# Mutating a minibinder against a TIGR04282 family glycosyltransferase

The target is a TIGR04282 family arsenosugar biosynthesis glycosyltransferase from a Cyclobacteriaceae bacterium.

Target sequence: MRNTLIVFARKPQRGKVKTRLANTIGIEKAFSTYKQLLNNTLEIAKKAQAQLKVYWSESTNYTDGVIQKGNDLGERMYNAFVSELNGESKVCLLGSDVPYITVEIIDKSFEHLGTNDIVFGPSKDGGYYLVALKTNPPSELFLNKKWSHDKVLEEALEVCKRNNLKVHLMQTLLDIDTKEDYEEWTRS

Starting binder sequence: SSARRRAAMRRMFRTAFRAFLIIDDETMDTLDEDLDRDPERMARFRARLLRRMRLSPEGEERYRRAARDAGASDADVDAFIDFVRRNR

Structure prediction before any mutation:
């Protein structure tokens, strides 16, 4: 069974990425921070035991990749999974700004799909930085959902329970949303 | 003691996750490791993961039944439910 790693990324553009962070550290530093996070994530992803595919929110020259399709984040993720799952593959979808991601976390997520239906990597903000599947997900997992709130993972777990999906949770990781988060990350 | 309180909290979370999710044993170990690293913050985070499942009348009764079967005292169960409710 083949491992495919999707990295979902926004085009790096000043004033359009990390806008909350930009309110405290300025647009240039927020843009630089996003690029650092994206590049760190891509460097780790390249080392994983999987075929890497970068899915861009819009057309860009930053790297090669696929353009996300759908009207919202949920549709774009659902369509990416359906496109990459073919009965002979495990697919892991990772965010583009996961500062504490490791190769071990990614590789272990594929291993846990050996005995589980779905794997999540929880973020402390109530979302997930990683979701991995080996079969097409129920549409309820991604479609007709709201994404900018602290109940994202909680709602996903409810869907999994209703659909009798066996879940594995990876270790919980921090996001970078504030100046303090950024400063802590750069000190490590 | 705080060690006894941490152990009780660990048992209460394991009971809750087993009652509401289909999860593997390795996840339970991961959850315990997260809790050991930062007990109070991780307890609040985990409470958030359960609040939607527990906030229904059916979910609360399901949890109380599972906790009772696992030997938890009514006081510990009430304290746990109050803790989860406070953590939106």
């Amino acid at each position: 069974m083949r491992n495919t790693l999707i990295v979902f990324a926004r085009k790096p553009q000043r004033g359009k990425v990390k806008t909350r962070l930009a309110n405290t550290i300025g647009i240039e530093k927020a843009f630089s921070t996003y690029k650092q996070l994206l590049n760190n994530t891509l460097e780790i992803a390249k080392k994983a035991q999987a075929q890497l595919k970068v899915y861009w929110s819009e057309s860009t020259n930053y790297t090669d990749g696929v353009i996300q399709k759908g009207n919202d984040l949920g549709e774009r993720m659902y369509n990416a999974f359906v496109s990459e799952l073919n009965g002979e593959s495990k697919v892991c979808l990772l965010g583009s700004d996961v500062p504490y991601i490791t190769v071990e976390i990614i590789d272990k997520s594929f291993e846990h799909l050996g005995t589980n239906d779905i794997v999540f990597g929880p973020s402390k903000d109530g979302g997930y930085y990683l979701v991995a599947l080996k079969t097409n997900p129920p549409s309820e997992l991604f479609l007709n959902k709201k994404w900018s709130h602290d109940k994202v993972l909680e709602e996903a777990l409810e869907v999994c329970k209703r659909n009798n999906l066996k879940v594995h949770l990876m270790q919980t990781l921090l996001d970078i949303d504030t100046k303090e988060d950024y400063e802590e990350w750069t000190r490590s | 003691s705080s060690a006894r309180r941490r152990a009780a909290m660990r048992r209460m979370f394991r009971t809750a996750f087993r009652a509401f999710l289909i999860i593997d044993d390795e996840t339970m170990d991961t959850l315990d490791e997260d809790l050991d690293r930062d007990p109070e913050r991780m307890a609040r985070f985990r409470a958030r993961l359960l609040r939607r499942m527990r906030l229904s009348p059916e979910g609360e009764e399901r949890y109380r039944r599972a906790a009772r079967d696992a030997g938890a005292s009514d006081a510990d169960v009430d304290a746990f439910i109050d803790f989860v409710r406070r953590n939106r």

Every complex described here is a computed model, and every binding outcome is a prediction rather than a measurement.

## Round 1: serine in place of Thr27

In brief, the predicted binding with serine in place of Thr27 is far worse. In the starting design, our first template, this threonine hydrogen-bonds to the target's His168 and Leu169 backbone and rests against Leu169. Serine keeps the hydroxyl but lacks the methyl group, which may support packing in this template. The variant has no reliably modeled position on the target, so that idea cannot be checked.

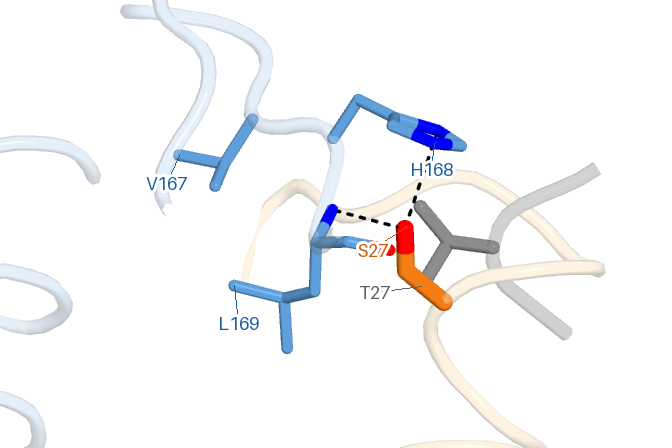
Serine (orange, the new side chain) in place of Thr27 (gray, the old), with target residues Val167, His168 and Leu169 in blue. Dashes in these pictures mark polar contacts in a single prediction; the discussion ignores those that don't recur across predictions.

## Round 2: leucine in place of Phe20

Judged against the template, the variant with leucine in place of Phe20 is predicted to bind far worse. Phe20, in the binder's first helix, only grazes the target's Lys161, and the variant's placement is uncertain. So faint a contact does not explain the loss, though the ring might help shape the binder itself.

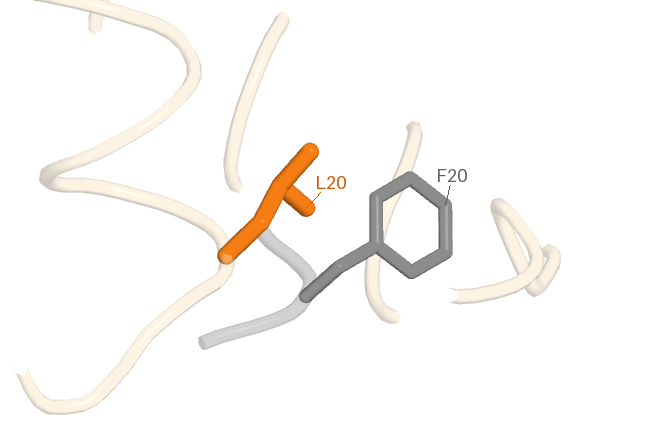
Leucine in place of the binder's Phe20, with no target residue near enough to draw.

## Round 3: asparagine in place of Phe45

With asparagine in place of Phe45, the binder is expected to hold the target less tightly. The ring, on the third helix, lies against the target's Pro122, Ser123, Lys124 and Thr172. No dependable complex emerges for the variant, but a small polar amide probably cannot cover that broad patch.

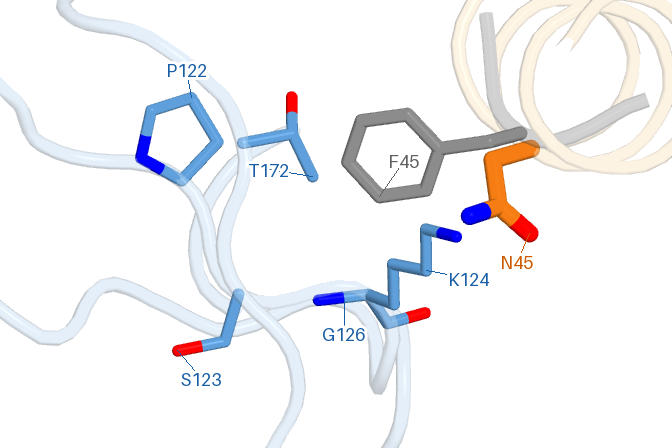
Asparagine in place of Phe45, overlaid on the template's pose, with target residues Pro122, Ser123, Lys124, Gly126 and Thr172.

## Round 4: glycine in place of Asp24

Modeling suggests that glycine in place of Asp24 costs the binder much of its affinity. This loop aspartate touches and hydrogen-bonds to the target's Asn116 and His168, while its backbone pairs with that of Val167. Glycine offers no side chain for bonding and may loosen the loop, although the variant's contacts cannot be read with confidence.

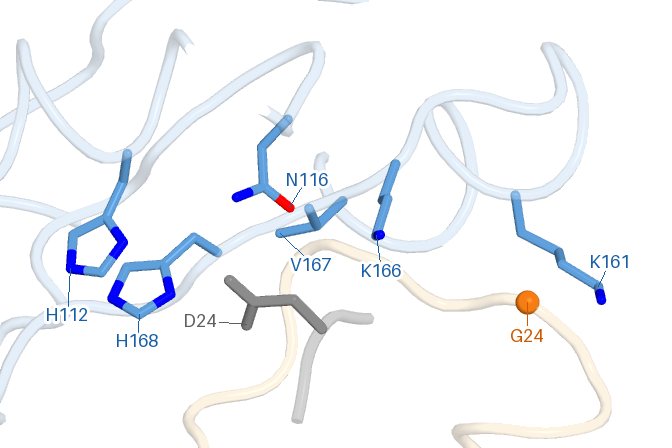
Glycine in place of Asp24, overlaid on the template's pose, with target residues including Asn116, Val167 and His168.

## Round 5: glutamine in place of Ile22, arginine in place of Thr30

Next to the template, the variant with glutamine in place of Ile22 and arginine in place of Thr30 is predicted to bind far worse. The loop isoleucine lies against the target's Asn164 and Lys166 and shares a backbone hydrogen bond with Val167. The second-helix threonine meets the target's Met170 and Gln171. Longer polar side chains may fit these spots poorly, but the model finds no convincing arrangement, and neither mutation can be blamed alone.

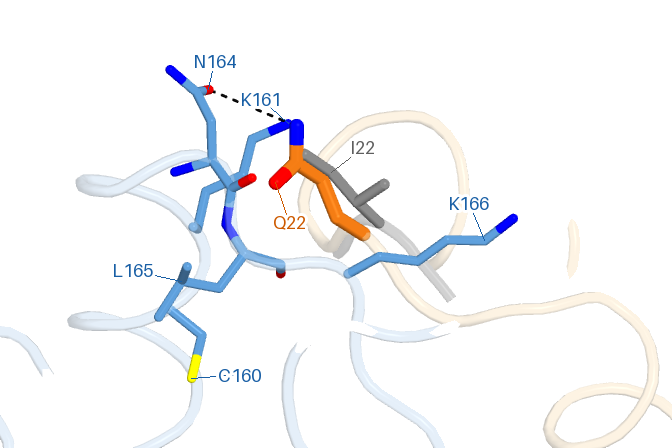
Glutamine in place of Ile22, with target residues including Asn164, Leu165 and Lys166.

## Round 6: leucine in place of Arg48

With leucine in place of Arg48, computed affinity falls steeply. This third-helix arginine only brushes the target's Lys124 and Glu154, and the variant cannot be placed reliably. A positive charge near the glutamate may help, but the contacts leave the size of the drop unexplained.

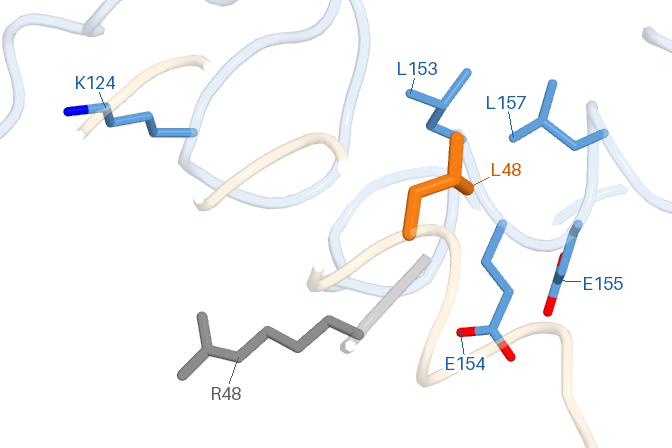
Leucine in place of Arg48, overlaid on the template's pose, with target residues including Lys124, Leu153 and Glu154.

## Round 7: histidine in place of Arg52

In a word, the prediction for histidine in place of Arg52 is worse. From the third helix, arginine forms salt bridges with the target's Glu155 and Glu158. Histidine keeps the packing and backbone hydrogen bond to the target's Glu154, and touches and hydrogen-bonds to Glu158, but both salt bridges disappear. Although the binder's Leu49 now reaches Glu154, this acidic patch seems to prefer a full positive charge.

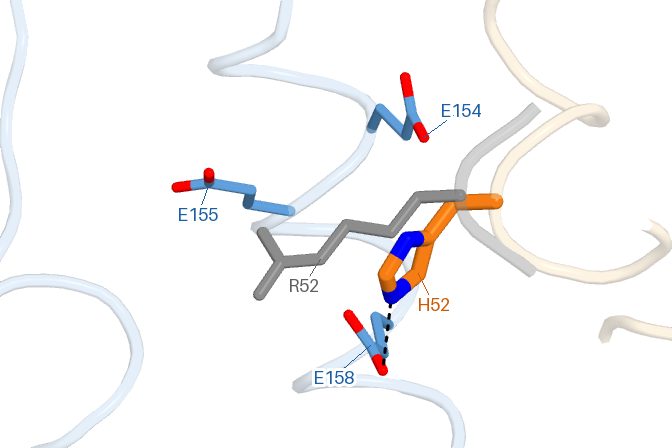
Histidine in place of Arg52, with target residues Glu154, Glu155 and Glu158.

## Round 8: serine in place of Asp24

Weighed against the template, serine in place of Asp24 gives far poorer predicted binding, with no trustworthy bound structure. Serine can form hydrogen bonds and is less flexible than glycine, yet both fare badly. Aspartate's reach and carboxylate are probably what suit the target's Asn116 and His168. The starting design remains the template.

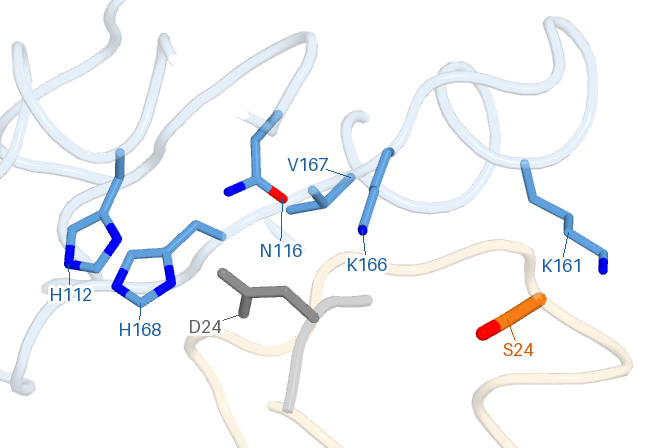
Serine in place of Asp24, overlaid on the template's pose, with target residues including Asn116, Val167 and His168.

## Round 9: glycine in place of Arg51

With glycine in place of Arg51, the binder is expected to hold the target far more tightly. The third-helix arginine forms a salt bridge with the target's Glu154 but also presses against Lys151, whereas glycine merely skims Glu154. Elsewhere, the binder's Arg46 gains a hydrogen bond to the target's Thr172. Removing a bulky positive group beside a lysine may let the helix settle better, outweighing the lost salt bridge. This variant becomes the template.

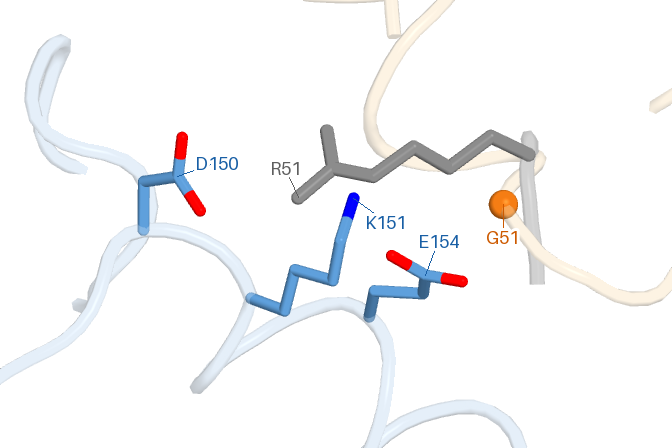
Glycine in place of Arg51, with target residues Asp150, Lys151 and Glu154.

## Round 10: lysine in place of Arg88

Modeling suggests that the binder loses affinity with lysine in place of Arg88. At the binder's C-terminus, both side chains are positive and make only glancing contact with the target's Lys151. The contacts offer no explanation, and the arginine stays.

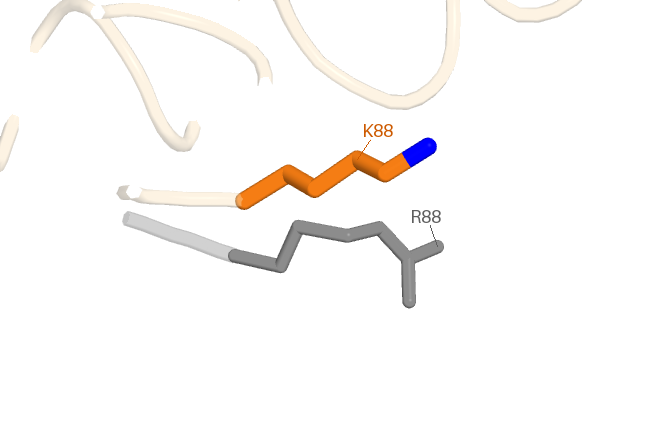
Lysine in place of the binder's Arg88, with no target residue near enough to draw.

## Round 11: glutamine in place of Arg37

Compared with the template, the variant with glutamine in place of Arg37 is predicted to bind worse. This second-helix position loses its faint contact with the target's Gln171. The target's Thr172 also loses packing from the binder's Asp34 and the hydrogen bond from Arg46, while the binder's Arg54 approaches the target's like-charged Lys151. These indirect changes may account for the decline, and the mutation is dropped.

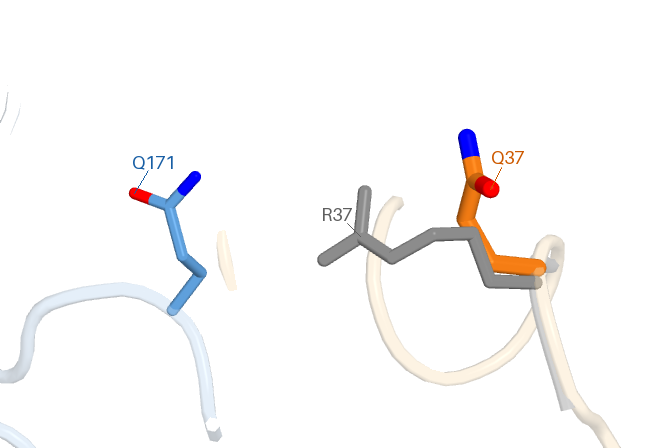
Glutamine in place of Arg37, with target residue Gln171.

## Round 12: serine in place of Thr27, tyrosine in place of Arg46

With serine in place of Thr27 and tyrosine in place of Arg46, predicted affinity increases. Serine keeps the hydrogen bonds to the target's His168 and Leu169 but stops packing against Leu169, which the binder's Ile23 now touches. Tyrosine, on the third helix, only grazes the target's Thr172, giving up arginine's hydrogen bond. The binder's Arg52 also loses its backbone bond to the target's Glu154.

These contacts do not clearly explain the gain. The same serine fares badly in round 1, without Gly51 or Tyr46, so its effect may depend on context. Neither mutation can take sole credit, and both enter the template.

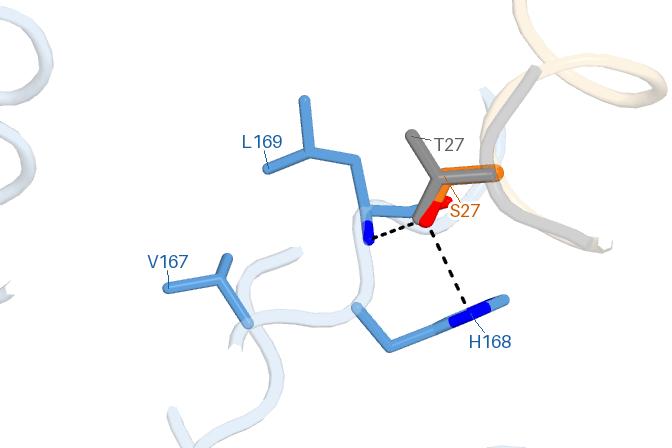
Serine in place of Thr27, with target residues Val167, His168 and Leu169.

## Round 13: aspartate in place of Glu26, glutamate in place of Asp29

The predicted effect of aspartate in place of Glu26 and glutamate in place of Asp29 is, in a word, neutral. Both second-helix mutations preserve charge. Position 26 still rests against the target's His112, and position 29 makes no lasting contact either way. The template is unchanged.

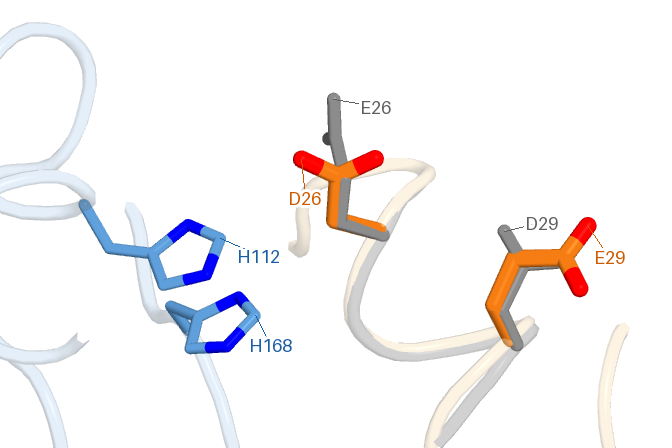
Aspartate in place of Glu26 and glutamate in place of Asp29, with target residues His112 and His168.

## Round 14: leucine in place of Arg54

Set against the template, the variant with leucine in place of Arg54 has better computed binding. Neither side chain at this third-helix position consistently touches the target, so the benefit appears indirect. The binder's Phe20 and Leu21 now lean on the target's Lys161, and its Tyr46 hydrogen-bonds to the target's Thr172. In exchange, the binder's Asp24 loses packing with the target's Asn116 and its backbone bond to Val167, and the binder's Asp34 loses packing with Thr172. Leucine may subtly reseat the binder, and it is carried forward.

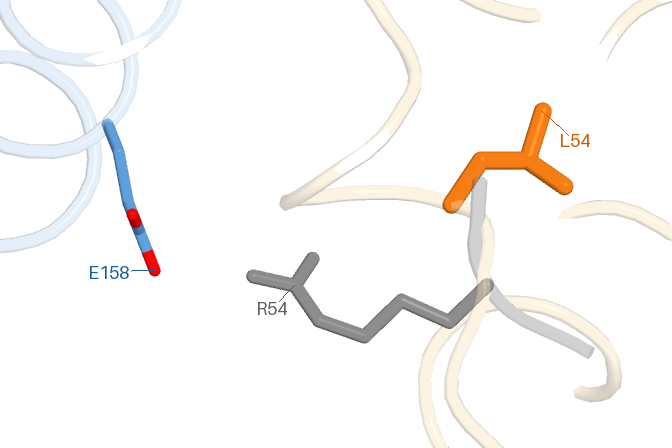
Leucine in place of Arg54, with target residue Glu158.

## Round 15: asparagine in place of Leu21

With asparagine in place of Leu21, the binder is expected to grip the target far more weakly. The loop leucine sits against the target's Leu157 and Lys161, while asparagine hardly reaches Lys161. Its neighbors rearrange: the binder's Phe20 trades packing against Lys161 for a backbone hydrogen bond, Ile22 leaves the target's Asn164 and Lys166 for Leu157, and Ile23 meets the target's Val167. A polar amide probably suits this greasy patch poorly, and the leucine stays.

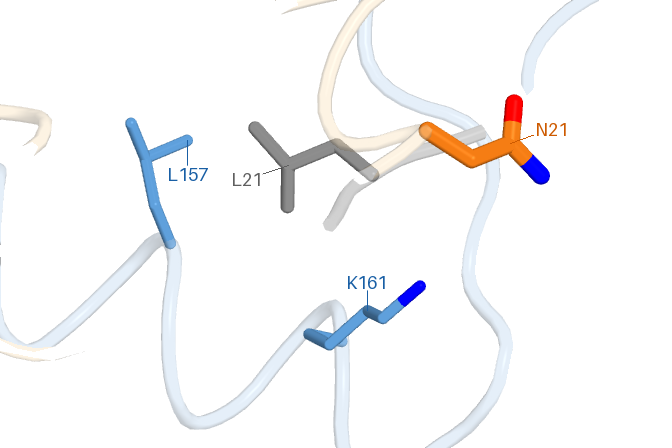
Asparagine in place of Leu21, with target residues Leu157 and Lys161.

## Round 16: leucine in place of Val84

Modeling suggests that the binder keeps about the same affinity with leucine in place of Val84. Neither residue, on the fifth helix, makes sustained contact with the target, which fits a conservative swap having little effect. The mutation is not kept.

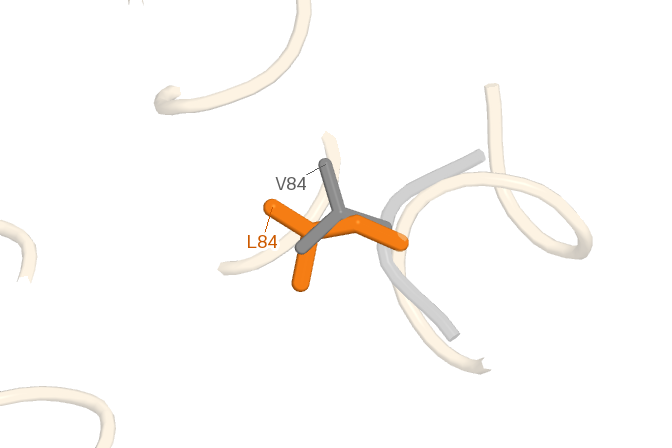
Leucine in place of the binder's Val84, with no target residue near enough to draw.

## The resulting design and what the target favors

The best design is the template from round 14, carrying Ser27, Tyr46, Gly51 and Leu54. It is predicted to bind far better than the starting design, and its interface is modeled with confidence.

Final binder sequence: SSARRRAAMRRMFRTAFRAFLIIDDESMDTLDEDLDRDPERMARFYARLLGRMLLSPEGEERYRRAARDAGASDADVDAFIDFVRRNR

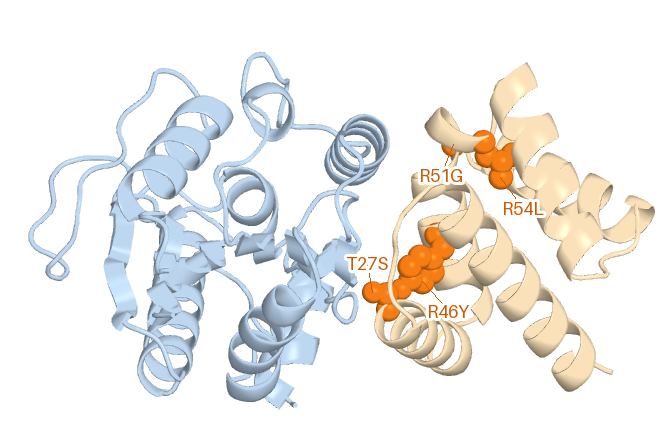
The whole final complex, with the target in pale blue, the binder in pale orange and the side chains that differ from the start as orange spheres.

The predictions favor large nonpolar side chains at two patches: the binder's Phe20 and Leu21 by the target's Leu157 and Lys161, and its Phe45 across the target's Pro122 to Lys124 and Thr172. Along the target strand around His168, they favor a binder with aspartate at 24 and a hydrogen-bonding hydroxyl at 27, where serine succeeds only alongside Tyr46 and Gly51. The binder's Ile22 and Thr30, tested only together, are best retained. Near the target's Glu154, Glu155 and Glu158, arginine is preferred at binder positions 48 and 52, while glycine at 51 and leucine at 54 outperform it.

The predictions argue against making the nonpolar anchors polar, shortening the binder's Asp24 or removing the charge of its Arg52. They also caution against treating light contact as freedom to mutate, since the replacements tried for the binder's Phe20, Arg37, Arg48 and Arg88 all weaken modeled binding.